Mutational analysis of a nanobody against a carbohydrate binding module family 25 domain-containing protein

The target is a carbohydrate binding module family 25 domain-containing protein from Bacillota: MLRNSNNEYEQNGLSIQPATPHPNSTVKIAYHGLLAQSGAHGLYAHVGFGRDWNHAQDFKMTKKSNIYEADVPVLRADTLNIAFKDCADNWDNNSGRNYSFDIGH

The starting binder is a nanobody, numbered sequentially along its chain: QVQLVESGGGLVQPGGSLRLSCAASGFSLKNKLMTWVRQAPGKGPEWIAVILNGVARNRTDSTKGRFTISRDNAKNTLYLQMTSLKPEDTALYYCAKEGPARGGLGYRGPGTQVTVSS

Modelled complex:
Amino acid sequence: MLRNSNNEYEQNGLSIQPATPHPNSTVKIAYHGLLAQSGAHGLYAHVGFGRDWNHAQDFKMTKKSNIYEADVPVLRADTLNIAFKDCADNWDNNSGRNYSFDIGH
Amino acid sequence: QVQLVESGGGLVQPGGSLRLSCAASGFSLKNKLMTWVRQAPGKGPEWIAVILNGVARNRTDSTKGRFTISRDNAKNTLYLQMTSLKPEDTALYYCAKEGPARGGLGYRGPGTQVTVSS
């Protein structure tokens, strides 16, 4: 076991690695949640930073087996915020709460 | 104009069954992620089940095996089949289409009341 993932949202099919993202590094997002399990095509991670979702952008996810992955650069902020979407206007936004991870120092 | 209108609620005895309907207009349910949500007085909302592309998932353990989400694309209608009803299932039930992460359109209906009582 060489690295730890953050599994706070494992029930939603979401984990990130490393467990605590740090500014100026890259985090791997791994998703096999609601949209993936429901056969949606063309998934994106919609990512923003801090309470206001600064620098929000979409990262195209690559399917490996039954898991969608994306590598995302981490900006300096309090939180990394994620929601997932497909090409048909379907969102997995964690019932409106979204997915949020604390960013380290 | 998008509308969701629920029906089929009412008073039912414990152990009974109900089928709730959610008629959608202004958009097609086909290829849309749809959900049933319930809210009892004094409690937060509870996501019961979701359906996308004919694939259904239960979201709440207490209703698993008793409640089944489905849809009829020809009638553009979403259903919740409820069986083995219990007093704790008493709530306002509504259907919804979840909105995007940072706002935008989320749609829900006004709901239909289900009351389970002897």

All structures and effects on binding are computed predictions rather than measurements.

The first mutant is L33D/R59E. In CDR1, L33 rests against target L34 and N90 and hydrogen-bonds to N90 through its backbone, while R59 in CDR2 grazes target N12, L34 and S95. When both mutations are applied, predicted binding falls sharply. No reliable pose emerges. Burying a carboxylate against a leucine is a plausible cause, although R59E may contribute.

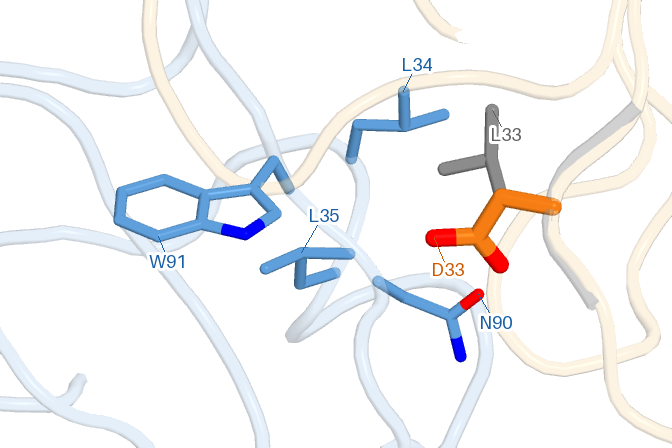
L33D overlaid on the earlier pose, with the old side chain gray, the new one orange and target L34, L35, N90 and W91 blue. The close-ups each come from a single predicted structure, whose polar contacts are dashed; the text goes by what most predictions agree on, which may be fewer bonds.

V55Q replaces a CDR2 valine that lies against target S38. This mutant is modelled to bind much like the baseline, which remains the starting design. Glutamine keeps the contact and binder L52 gains one with target A40, suggesting room here for a longer, polar side chain.

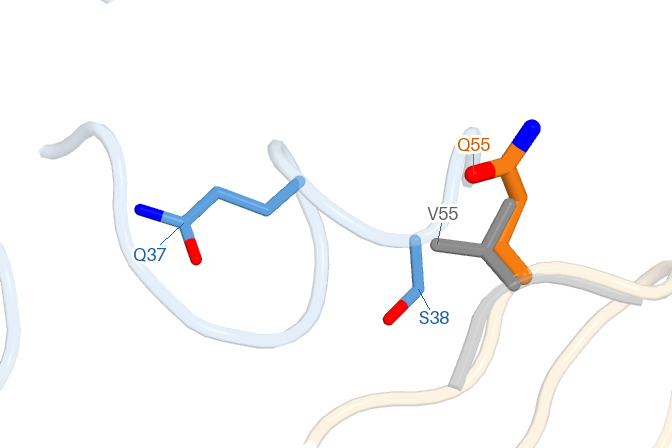
V55Q beside target Q37 and S38.

L33K/P100L changes the leucine on target L34 and N90 together with a CDR3 proline that sits on target W91. The computed result is a large loss of binding relative to the baseline. The complex cannot be placed with confidence. Both charged replacements of L33 thus accompany large losses, consistent with a hydrophobic requirement, but neither is tested alone.

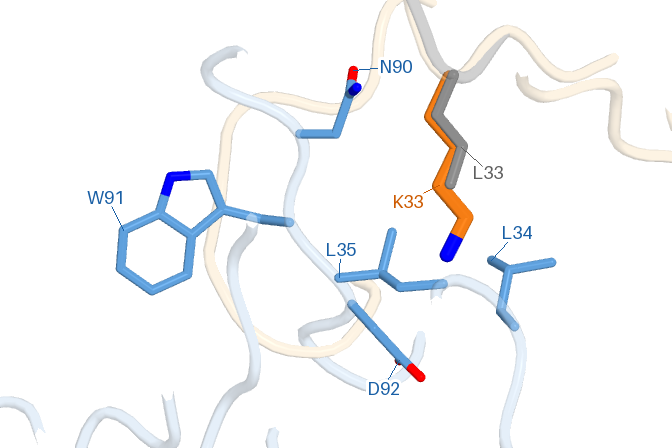
L33K overlaid on the earlier pose, near target L34, N90 and W91.

V55S/R59L alters the CDR2 valine on target S38 and the arginine that skims target N12, L34 and S95. With these mutations, the binder is expected to bind less tightly. S55 only brushes target S38, and L59 only target L34, although binder L52 again reaches target A40. Reduced packing at position 55 or removal of the arginine could be responsible.

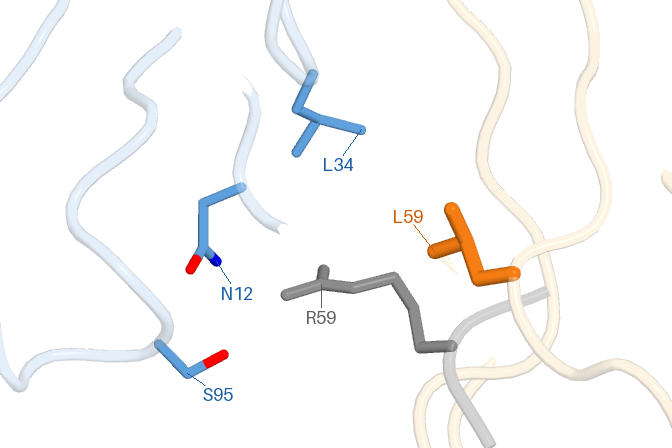
R59L with target N12, L34 and S95.

A101G removes a CDR3 methyl group that contacts target W53 and W91. The mutant is predicted to perform on par with the baseline. G101 forms a backbone hydrogen bond to target N93, and binder R59 a salt bridge to target D92. Among other shifts, binder V50 leaves target L34 and binder K97 loses its bond to the backbone of target D89, so gains and losses may cancel.

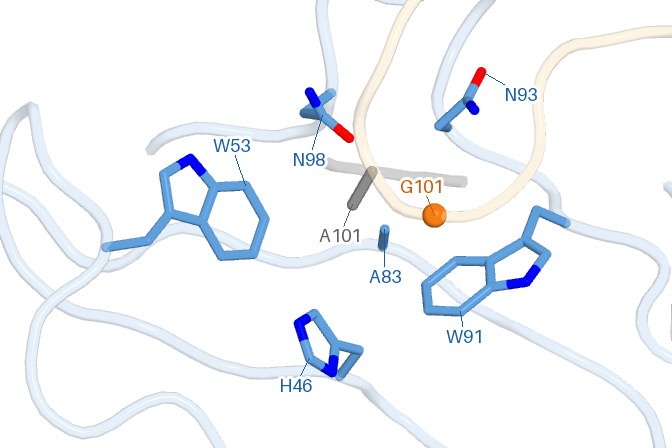
A101G among target W53, W91 and N93.

L52Q/E98H replaces a CDR2 leucine lying against target S38 and a CDR3 glutamate at the fringe of target W91, N93 and S95. The mutant is a weaker predicted binder than the baseline. Its pose is uncertain, so contacts cannot show whether the added polarity at position 52 or the histidine ring is at fault.

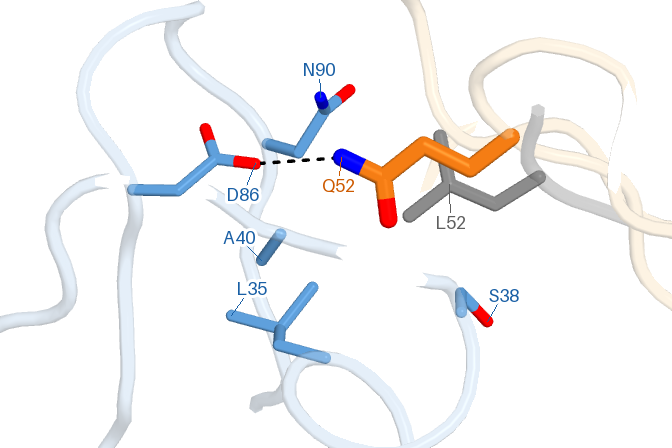
L52Q near target L35, S38, A40 and N90.

R102H changes a CDR3 arginine that leans on target W53. If it is applied, computed binding stays flat. Histidine preserves that contact and adds a hydrogen bond to target H46, which may do little more than replace bonds to water.

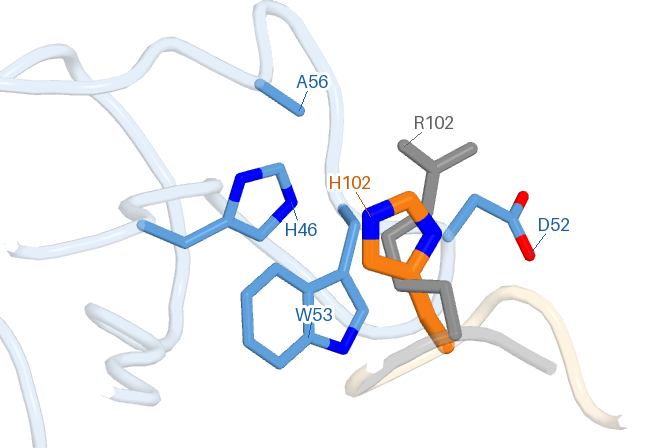
R102H with target H46 and W53.

N31G/G106D alters a CDR1 asparagine whose backbone bonds to target N90 and a CDR3 glycine with no persistent contact. For this pair, predicted binding matches the baseline. G31 retains the bond, which needs no side chain, and D106 makes no stable contact. Binder L52 gains packing against target N90, perhaps offsetting the lost salt bridge between binder K97 and target D89.

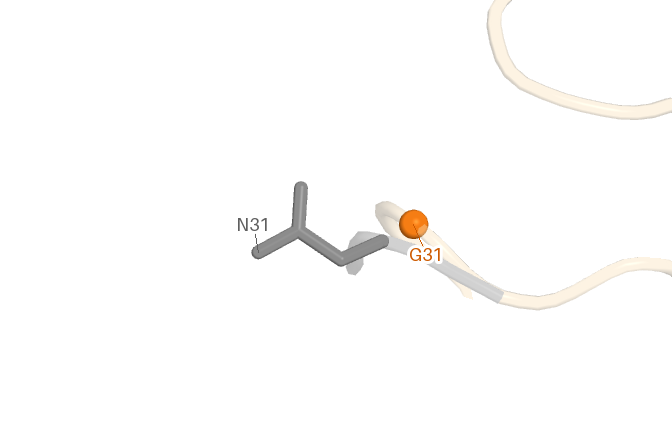
N31G, with no target residue close enough to draw.

N31D/N53S/R57S changes residues that all form hydrogen bonds: N31 to target N90 and, in CDR2, N53 to the backbone of target S38 and R57 to the backbone and side chain of target Q37. The modelled result is a loss of binding. No dependable pose is obtained. The serines may be too short to preserve the CDR2 bonds, but the three effects cannot be separated.

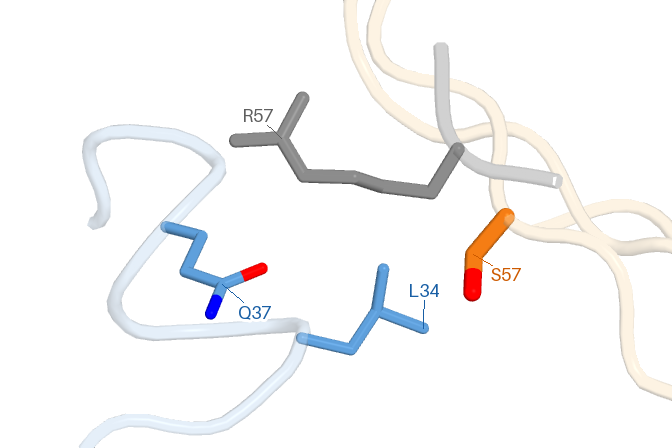
R57S near target L34 and Q37.

E98P replaces the CDR3 glutamate that lightly touches target W91, N93 and S95. With proline here, the binder is expected to bind more tightly, and this mutant becomes the baseline. P98 merely grazes target W91 and N93, so new contacts do not explain the gain. Proline may stiffen the loop in a suitable shape, and removing the charge may also help.

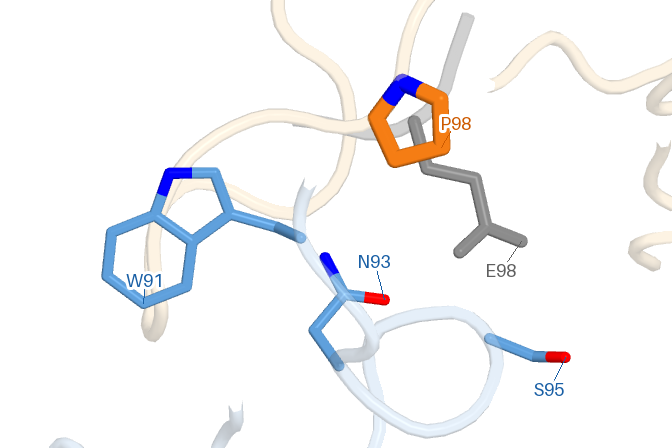
E98P beside target W91, N93 and S95.

R57L removes an arginine that, in the E98P baseline, hydrogen-bonds to target Q37. The mutant performs on par with that baseline in the predictions. Leucine skims target L34, Q37 and S38, while binder P100 gains a backbone hydrogen bond to target N93. The arginine's bond appears dispensable, or else compensated.

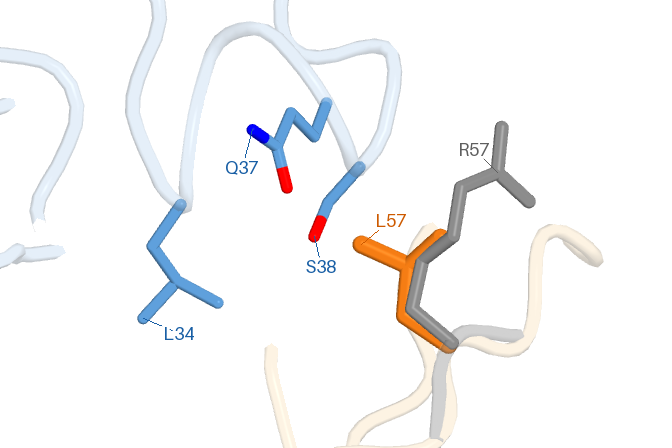
R57L near target L34, Q37 and S38, with the old binder overlaid on the new pose.

V55L/R57E enlarges the valine on target S38 and reverses the charge of the residue bonded to target Q37. The mutant is essentially no different from the baseline in computed binding. L55 spreads across target L34, Q37 and S38, whereas E57 loses the hydrogen bond. Broader packing may balance that loss, or both effects may be small.

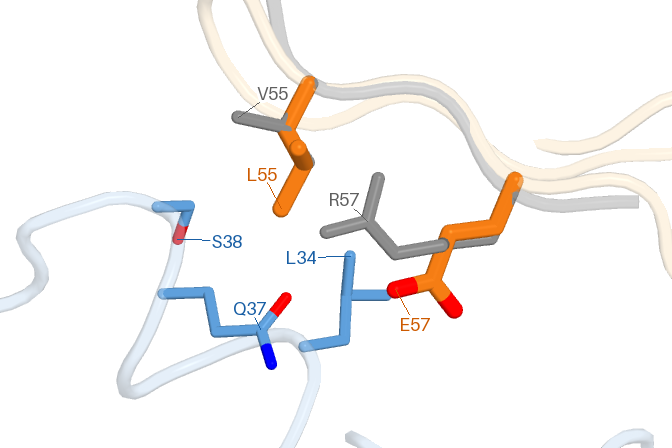
V55L/R57E with target L34, Q37 and S38.

N31G/V55L combines mutations at the residues that meet target N90 and S38, respectively. When they are applied, predicted binding goes up, and both join E98P in the baseline. G31 keeps its backbone bond, and L55 covers target Q37 as well as S38. The larger hydrophobic surface, with binder R57 retained, is a plausible reason, although neither mutation is isolated.

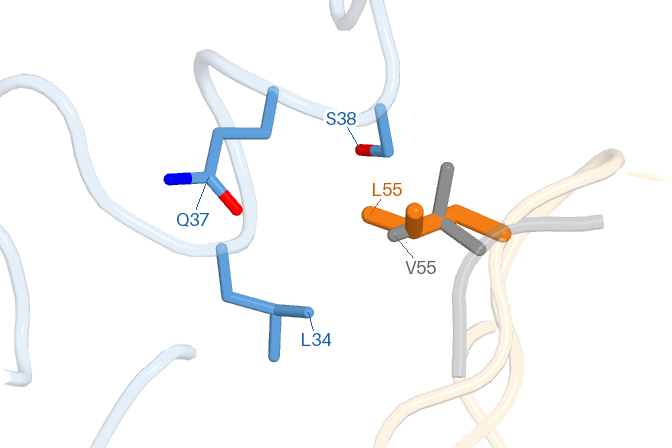
V55L with target L34, Q37 and S38.

K32Q/G106D changes a CDR1 lysine in marginal contact with target N90 and the CDR3 glycine that lacks a steady partner. This mutant is modelled to bind more tightly and is carried forward. Q32 brushes target A88 and N90, and binder K97 gains a hydrogen bond to target N90. D106 lies near the like-charged target D89, normally a penalty, so the benefit may be indirect, perhaps through K97.

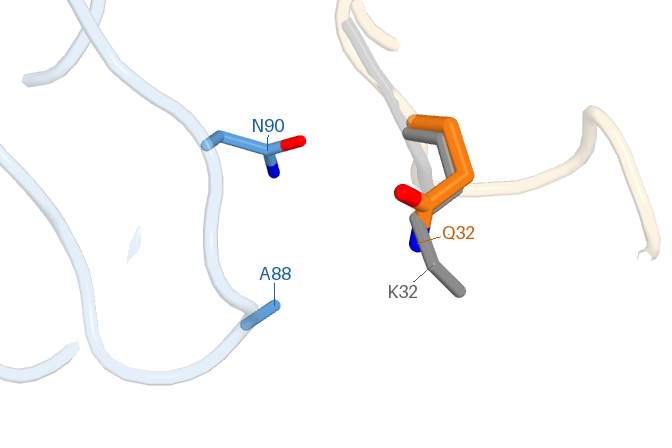
K32Q beside target A88 and N90.

R102L replaces the arginine resting on target W53. The computed result is parity with the baseline. Leucine makes no lasting contact, which, together with R102H, suggests that this position contributes little.

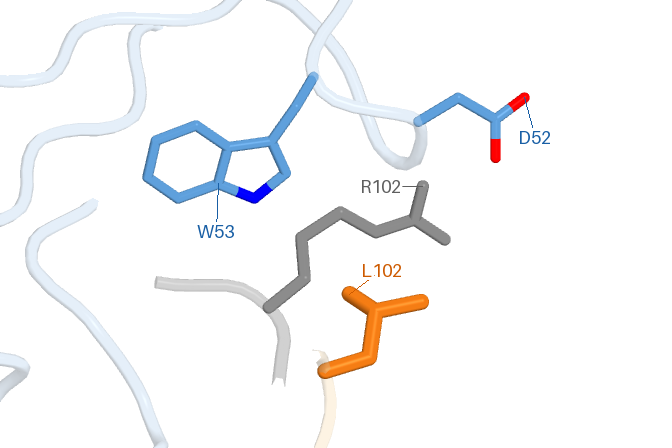
R102L with target D52 and W53.

P98M/A101G replaces the proline bordering target W91 and N93 and the alanine against target W53. With both, the binder is expected to bind far less tightly. M98 touches the target only lightly, and binder G101 and R102 form backbone bonds to target N93 and N98, respectively. However, binder K97 loses its hydrogen bonds to target D89 and N90, and framework W47 leaves target G96. Because A101G alone is neutral in the starting design, loss of the proline's restraint is the likelier cause, possibly compounded by a flexible glycine.

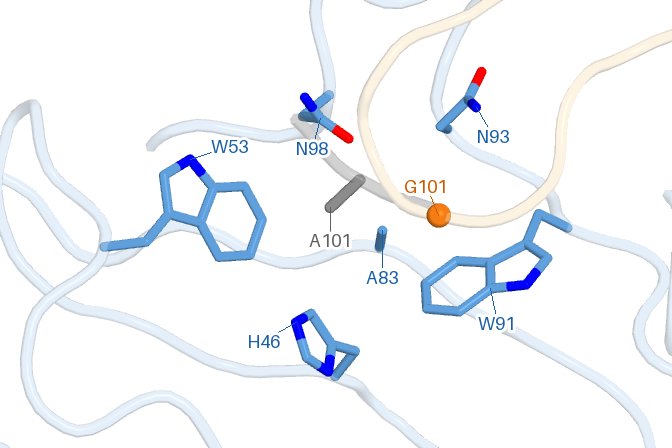
A101G among target W53, W91, N93 and N98.

A101S/R102I changes the neighbouring CDR3 residues that lie against target W53. The mutant is predicted to perform about as well as the baseline. Neither new residue holds a contact, implying that packing on this tryptophan is optional.

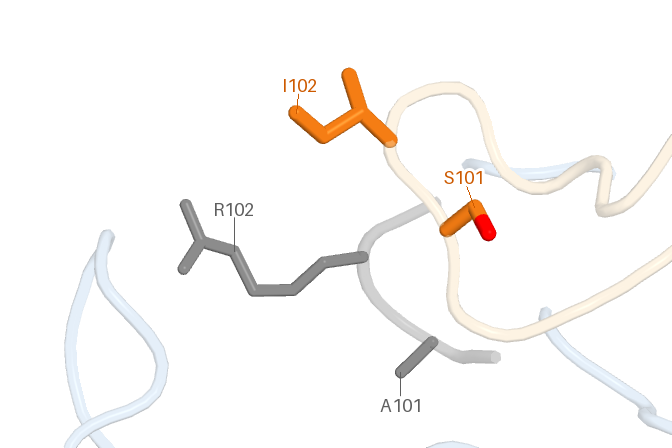
A101S/R102I, with the old binder overlaid on the new pose and no target residue close enough to draw.

S28T/G54S/A101G alters S28 in CDR1 and G54 in CDR2, neither in steady contact with the target, and the alanine on target W53. The mutant is a stronger predicted binder and becomes the baseline. None of the new residues engages the target consistently, so contacts leave the gain unexplained. An effect on loop conformation is possible.

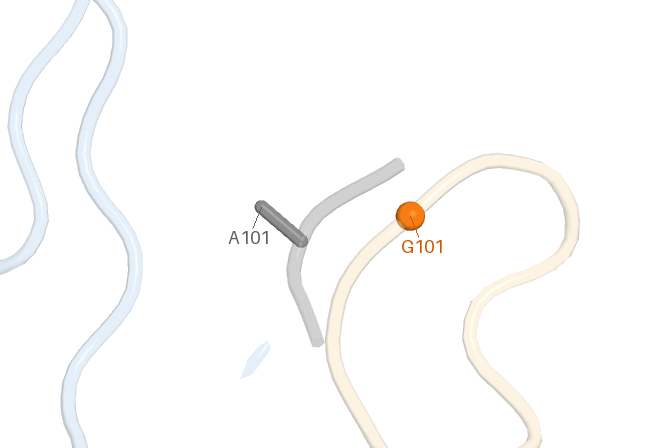
A101G, with the old binder overlaid on the new pose and no target residue within drawing range.

The best design overall carries S28T/N31G/K32Q/G54S/V55L/E98P/A101G/G106D, has a confidently modelled interface and is predicted to bind far better than the start: QVQLVESGGGLVQPGGSLRLSCAASGFTLKGQLMTWVRQAPGKGPEWIAVILNSLARNRTDSTKGRFTISRDNAKNTLYLQMTSLKPEDTALYYCAKPGPGRGGLDYRGPGTQVTVSS

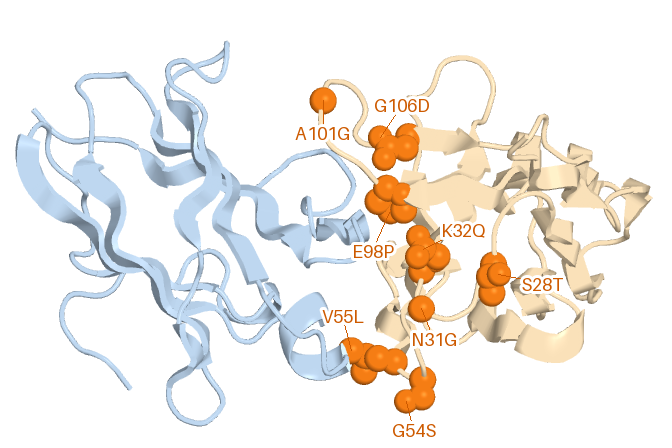
The final complex, with the target pale blue, the binder pale orange and side chains that differ from the start as orange spheres.

The predictions favor a binder that covers target L34, Q37 and S38 with hydrophobic side chains, here L33, V50, L52 and L55, while binder W47 lies on target S95 and G96 and binder P100 on target W91. Hydrogen bonds complete the interface: binder N53 to target S38, K97 to target D89 and N90, and the more replaceable R57 to target Q37. The binder backbone reaches target N90 from positions 31 and 33, and target N93 from G99 and G104, so glycine suffices at several of these sites. Proline at binder position 98 is the only individually demonstrated gain in predicted binding, whereas positions 101 and 102 tolerate change.

The predictions disfavor charge at binder position 33, replacement of P98, glutamine at 52, serine at 55 and joint shortening of N53 and R57, although each of these cautions rests on mutants with more than one change.